# Substitutions in a nanobody against a cytochrome b6-f iron-sulfur subunit

A tyrosine on a beta strand of the target offered a broad aromatic surface to the nanobody described here. That target was the cytochrome b6-f complex iron-sulfur subunit from Erysipelotrichales, or possibly one domain of it, and the binder was a 121-residue VHH.

Target sequence: MIKNRILATKELKLNCNQGKVIRYQGRLVAIYKDSQKRYFYFSPYCPHLKCVIEFNEKDQTWNCPCHGSIFDCYGHLVSGPSTKPLKRY

Starting nanobody: ELQLVESGGGLVQAGGSLTVSCAASGFTFSDYLMGWSRQAPGKERELVAGIFPGGVTFYADTVKGRFTISRDNAKNTLYLQMNSLKPEDTAMYYCARLQVDAGDSFVADYWGQGTQVTVSG

Predicted starting complex, target first:
């Protein structure tokens, strides 16, 4: 069970130009940190058939492992079969 | 310099309503996950509500259906509307800038001095 609490401030363990999917209270969240240390949050469910995306650091893309949809690091659609971008949270 | 300044706290009767606000400055407010935490005397601080930059919200079970978090990115302001208040909602309420860490927890990287909400029964 995931506990909901506030801790003293520390830098999030996410390097610049890196993305990851985490789980919080039963919700998955895709997080990307850009080179300017800005954070972007997405639903990690591919709009096509709701497979959980993975981040590819080499290409700087979110990739759907099920049917090969590709989204850029900011969630914009690059190639299908998805016809929609990642939902921004 | 980064600042979070809460306001709007006060004394309210049980069953009543109150809105607290947080004025943010020194960072690009619209880019950040924001939240409200609270701390009652002798209790641990708890996160009661959060809101992602895109507007998706989440709530602690103890406040679901009674509290509504919202943000106005044009005014760099975070709000918490509290309805159906109970004596157990009495606490110092803190505006927090949040990040989601690898431990499946929200962590505040900054918070303000807080605004006191007191609910009399």
């Amino acid at each position: 069970m995931i506990k909901n609490r506030i801790l003293a401030t520390k830098e999030l363990k996410l390097n610049c130009n890196q993305g990851k999917v985490i789980r919080y209270q039963g919700r998955l969240v895709a997080i990307y940190k850009d080179s300017q240390k800005r954070y972007f949050y997405f639903s990690p469910y591919c709009p096509h058939l709701k497979c959980v995306i993975e981040f590819n650091e080499k290409d700087q893309t979110w990739n759907c492992p099920c049917h090969g949809s590709i989204f850029d690091c900011y969630g914009h659609l690059v190639s299908g079969p998805s016809t929609k971008p990642l939902k921004r949270y | 310099e980064l600042q979070l300044v809460e306001s709007g706290g006060g004394l309210v009767q049980a069953g009543g309503s109150l809105t607290v606000s947080c004025a943010a400055s020194g960072f690009t407010f619209s880019d950040y996950l924001m939240g409200w935490s609270r701390q009652a005397p002798g209790k641990e601080r708890e996160l009661v509500a959060g809101i992602f930059p895109g507007g998706v919200t989440f709530y602690a079970d103890t406040v679901k259906g009674r509290f509504t978090i919202s943000r106005d990115n044009a005014k760099n302001t975070l709000y918490l509307q509290m309805n159906s208040l109970k004596p157990e909602d009495t606490a110092m309420y803190y505006c927090a800038r949040l990040q989601v860490d690898a431990g499946d927890s929200f962590v505040a990287d900054y918070w303000g001095q807080g605004t006191q909400v007191t609910v009399s029964g």

Every structure and every verdict on binding below was computed, not measured. Residues are numbered sequentially along each chain, without an antibody numbering scheme.

The tyrosine was target Y41, and in the starting model binder L33, F52 and P53 gathered around it. The binder's CDR2 loop also met target Y24, V29 and Y89, while CDR3 lay across target L7, L12, I22, R23, Y24 and I31. Each design was made from the best one so far, called the reference, and compared with it.

## L33G

The L33G variant was predicted to associate less readily than the reference, the starting nanobody. Binder L33, in CDR1, had rested against target Y41, and with glycine the complex could not be placed reliably. Glycine has no side chain to cover a ring and also loosens the backbone, either of which may have mattered. Leucine stayed.

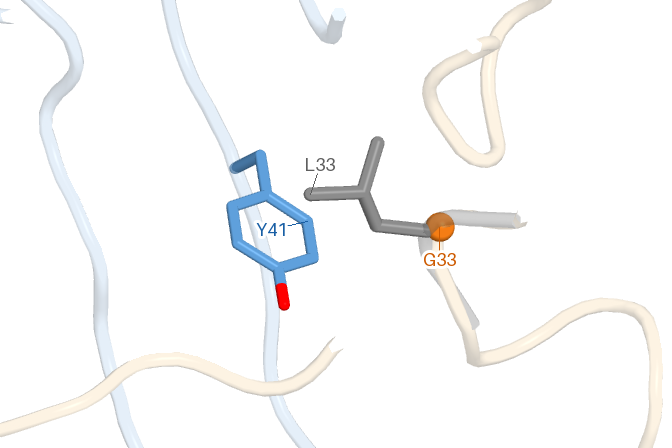
L33G laid onto the earlier design's pose beside target Y41, with the old side chain gray, the new residue orange and the target blue. Dashes in these pictures mark polar contacts in a single prediction; the text follows the consensus of the predictions, so the two can differ.

## D104M

As a result of D104M, predicted affinity fell sharply. Binder D104, in CDR3, had lain against target R23, whereas the methionine variant had no trustworthy pose. Losing a negative charge beside a basic part of the target was a plausible cause, and aspartate was retained.

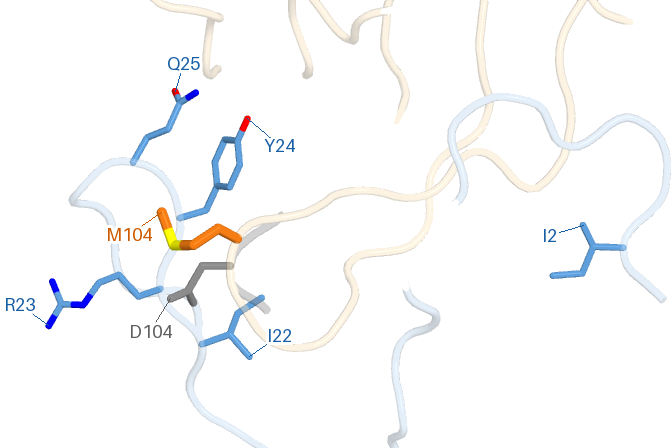
D104M with target I2, I22, R23, Y24 and Q25.

## L33P

In models of the complex, the L33P variant bound about as favorably as the reference. Proline still met target Y41, the pose shifted, and binder T57 gained a backbone hydrogen bond to target R27. Unlike glycine, proline offers a nonpolar ring, which may have stood in for leucine. With no clear gain, it was not adopted.

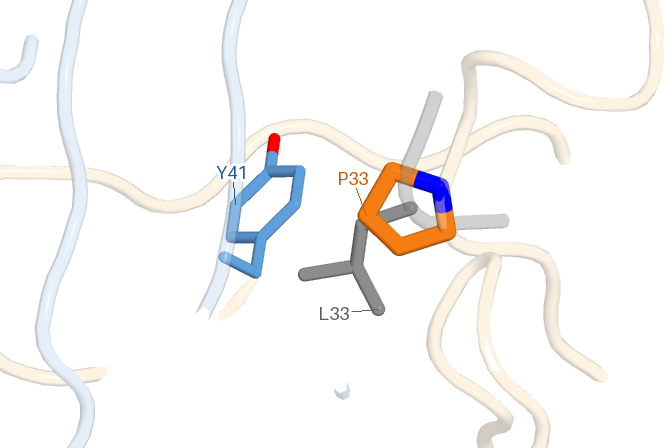
L33P beside target Y41.

## T57E

The T57E variant was expected to associate about as readily as the reference. Threonine and glutamate alike only grazed target R27 from this CDR2 position. Glutamate can pair with arginine, but no salt bridge appeared, and the reference was unchanged.

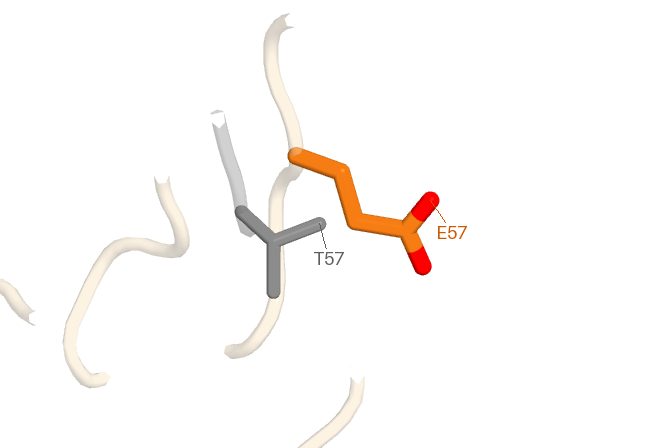
T57E, with no target residue close enough to be drawn.

## G103S/D109S

With G103S/D109S, predicted affinity increased. In CDR3, position 103 made no stable contact before or after, while position 109 went from no stable contact to brushing target I6. Binder T57 also gained a backbone hydrogen bond to target R27. Removing a charge near a nonpolar residue may have helped, as may replacing a flexible glycine, but neither substitution was tested alone. Both entered the new reference.

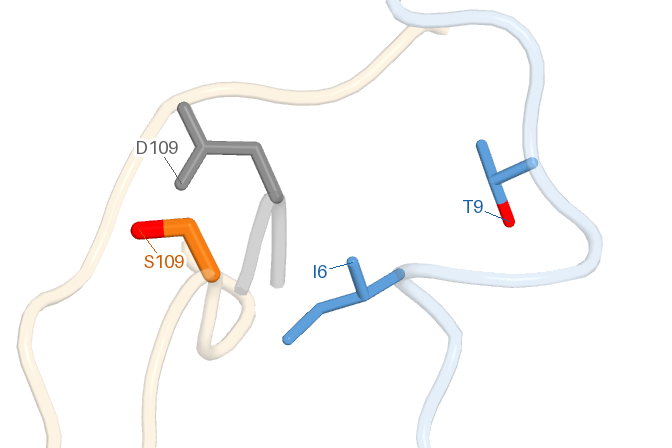
D109S with target I6 and T9.

## Q99R/A102D

In the modelled complex, Q99R/A102D bound less favorably than the new reference. Binder Q99 had leaned on target E11, and binder A102 had skimmed target K10 and L12. The pose moved, and neither CDR3 replacement kept a lasting contact. Charges that looked complementary to target E11 and K10 thus found no partners, though the blame could not be divided between them. Both were dropped.

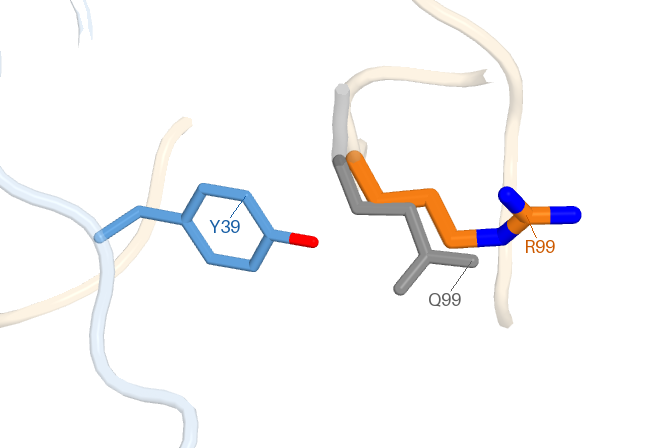
Q99R near target Y39, with the old binder laid onto the new pose.

## F52V

The F52V variant was predicted to associate far less readily than the reference. Binder F52, in CDR2, had nestled among target V29, Y41 and Y89, and valine left no dependable pose. Valine is also hydrophobic, but it was probably too short to span those residues as the phenyl ring had. Phenylalanine remained.

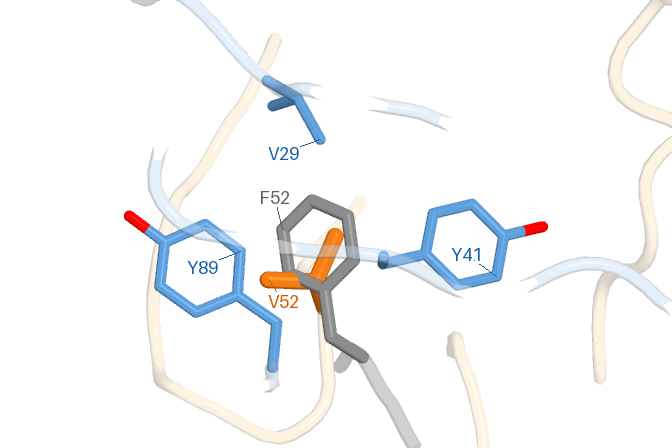
F52V among target V29, Y41 and Y89.

## Q99P/S109D

After Q99P/S109D, computed affinity roughly held. Binder position 99 traded target E11 for Y39 and Y41, while the restored aspartate at 109 lost the light touch on target I6. In the shifted pose, binder L33 met target Y24 and binder F58 met target Q25, but binder D104 lost its salt bridge with target K20 and its packing against I22. Gains and losses may have cancelled, and the pair was not carried forward.

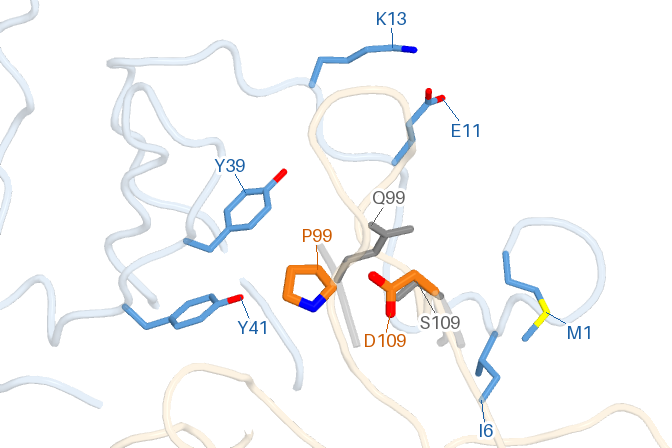
Q99P/S109D with target M1, I6, E11, K13, Y39 and Y41.

## V56G

Modelled with the target, the V56G variant bound less favorably than the reference. Binder V56, in CDR2, had sat against target Y89, which glycine hardly reached, and the pose changed. Valine's branched side chain probably supplied useful cover for that ring, and it was kept.

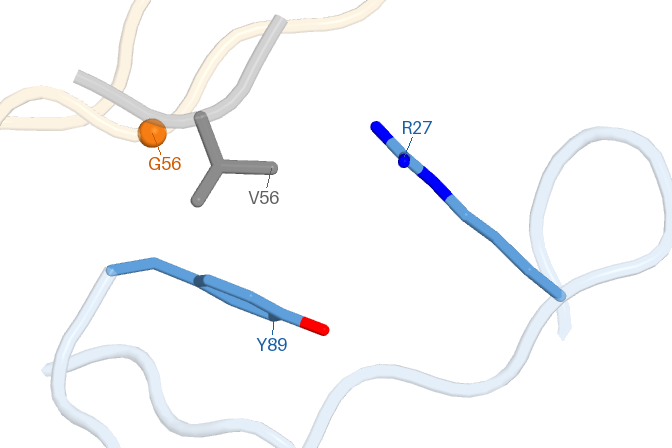
V56G with target R27 and Y89.

## S109V

The S109V variant was predicted to associate more readily than the reference. Where serine had only brushed target I6, valine settled against target A8, and binder Q99 gained packing with target Y39. Target I6, L7 and A8 form a nonpolar stretch of loop, which likely suited a small hydrophobic side chain better than a hydroxyl. The reference now carried S103 and V109.

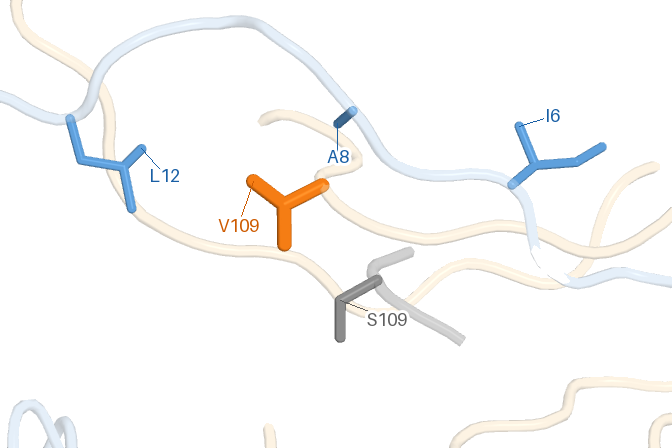
S109V with target I6, A8 and L12.

## F58Y

As a result of F58Y, predicted affinity dropped steeply. Binder F58, in CDR2, had pressed against target Y24, but the tyrosine variant could not be positioned with confidence. The only addition was a hydroxyl, which may have lacked room or a hydrogen-bonding partner. The substitution was discarded.

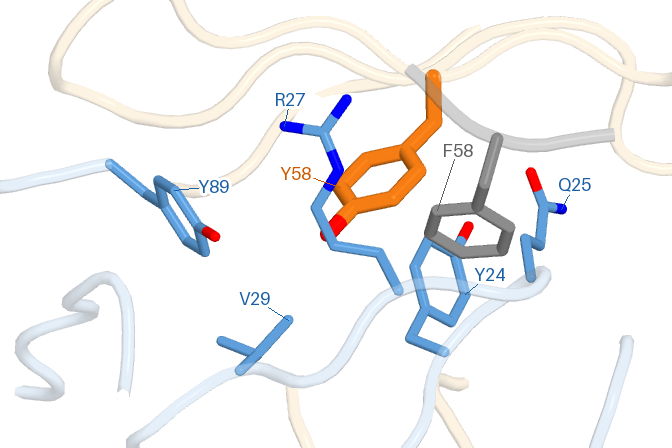
F58Y with target Y24, Q25, R27, V29 and Y89.

## Y110R

In the computed complex, Y110R bound about as favorably as the reference. Binder Y110, at the end of CDR3, had made glancing contact with target I6, L7 and A8. Arginine made no consistent contact, and the pose shifted. Those light touches apparently contributed little, but arginine brought no advantage and tyrosine stayed.

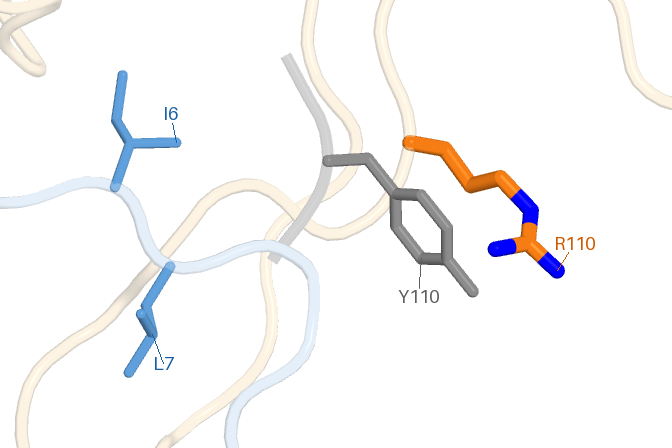
Y110R with target I6 and L7.

## S105I

The S105I variant was expected to associate much less readily than the reference. Both serine and isoleucine just grazed target Y24 from CDR3, so the contacts did not explain the loss. A bulky, branched residue might have disturbed the loop's shape. Serine was retained.

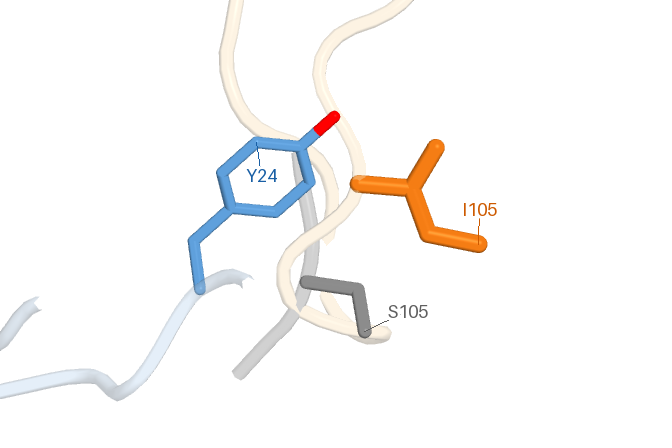
S105I beside target Y24.

## Y59N/V100T

With Y59N/V100T, computed affinity decreased greatly. Binder Y59, in CDR2, had lightly touched target Q25, while binder V100, in CDR3, had fitted against target I31 and Y39. No reliable pose remained. Threonine resembles valine in shape but would bring a hydroxyl to a largely nonpolar patch, a possible penalty that could not be separated from the effect of Y59N. Neither was kept.

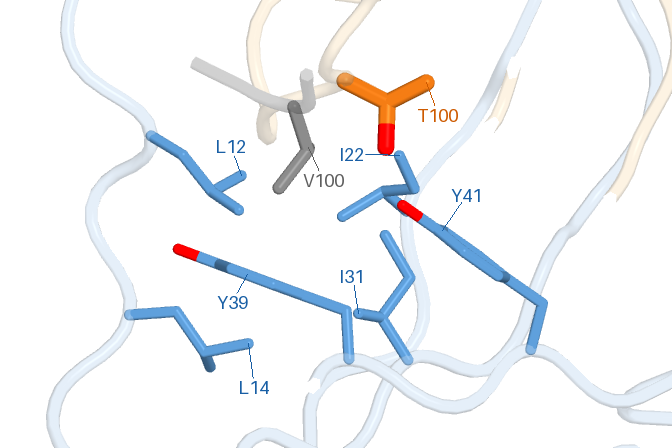
V100T with target L12, L14, I22, I31, Y39 and Y41.

## L98F/V109K

In models of the complex, L98F/V109K bound far less favorably than the reference. Within CDR3, position 98 exchanged a faint contact with target Y41 for one with Y24, and lysine at 109 merely skimmed target L7 and A8. As the pose shifted, binder V100 left target Y39 and gained I22. A long, charged residue may have suited the nonpolar loop poorly, or the larger ring may have displaced CDR3. Both substitutions were set aside.

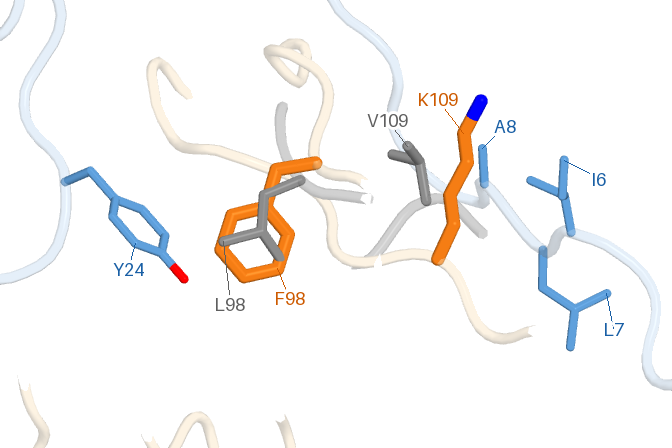
L98F/V109K with target I6, L7, A8 and Y24, the old binder laid onto the new pose.

## V100P

The V100P variant was predicted to associate more readily than the reference. Proline preserved valine's contacts with target I31 and Y39 and added L12 and Y41, while binder A102 gained packing against target K10. The compact ring seemed to fit this hydrophobic patch more fully, and its restricted backbone may have steadied CDR3. The substitution was carried forward.

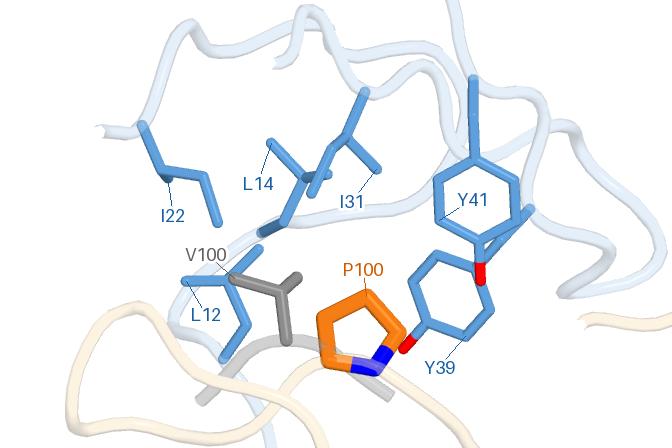
V100P with target L12, L14, I22, I31, Y39 and Y41.

## V100P/G103S/D109V together

The best design overall differed from the start by V100P/G103S/D109V, with position 109 having passed through serine. Its predicted binding was far better than that of the starting nanobody, and its interface was modelled with moderate confidence.

Final nanobody: ELQLVESGGGLVQAGGSLTVSCAASGFTFSDYLMGWSRQAPGKERELVAGIFPGGVTFYADTVKGRFTISRDNAKNTLYLQMNSLKPEDTAMYYCARLQPDASDSFVAVYWGQGTQVTVSG

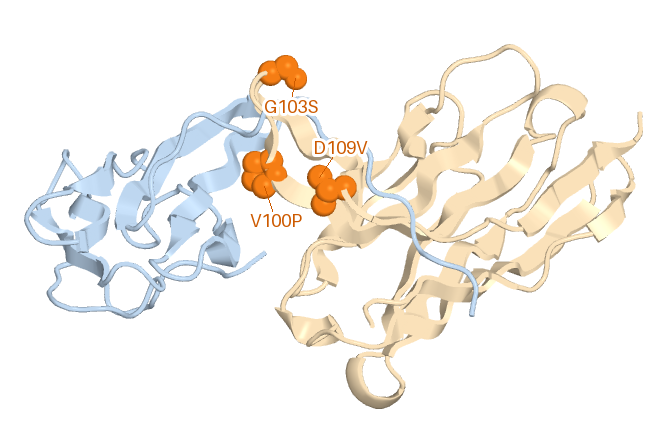
The whole final complex, with the target pale blue, the binder pale orange and the side chains of V100P/G103S/D109V as orange spheres.

## What this target wants from a binder

The predictions favored closely fitted nonpolar cover for the target's tyrosines. In CDR2, that meant phenylalanine at 52 against target V29, Y41 and Y89, valine at 56 against Y89, and phenylalanine at 58 against Y24. At binder position 33, either leucine or proline served against target Y41. In CDR3, compact hydrophobic residues fared best: proline at 100 among target L12, I31, Y39 and Y41, and valine at 109 near the target's I6 to A8 stretch, although V109 was not among the final model's main contacts. Binder F106 also lay against target Y24, I31 and Y41 but was never varied.

Polar contacts complemented this packing. The models favored aspartate at binder 104, which formed a salt bridge with target K20 in the final complex, and a small serine at 105 beside target Y24. Backbone hydrogen bonds linked binder G54, T57 and A102 to target Y89, R27 and K10, respectively.

The predictions argued against glycine at binder 33 or 56, valine in place of the ring at 52, a hydroxyl on the ring at 58, and larger hydrophobic residues at 104 or 105. Q99R/A102D, Y59N/V100T and L98F/V109K were also disfavored, though only tested as pairs. Extra hydrophobicity alone was not enough for better predicted binding: a side chain's size and shape also had to suit its position.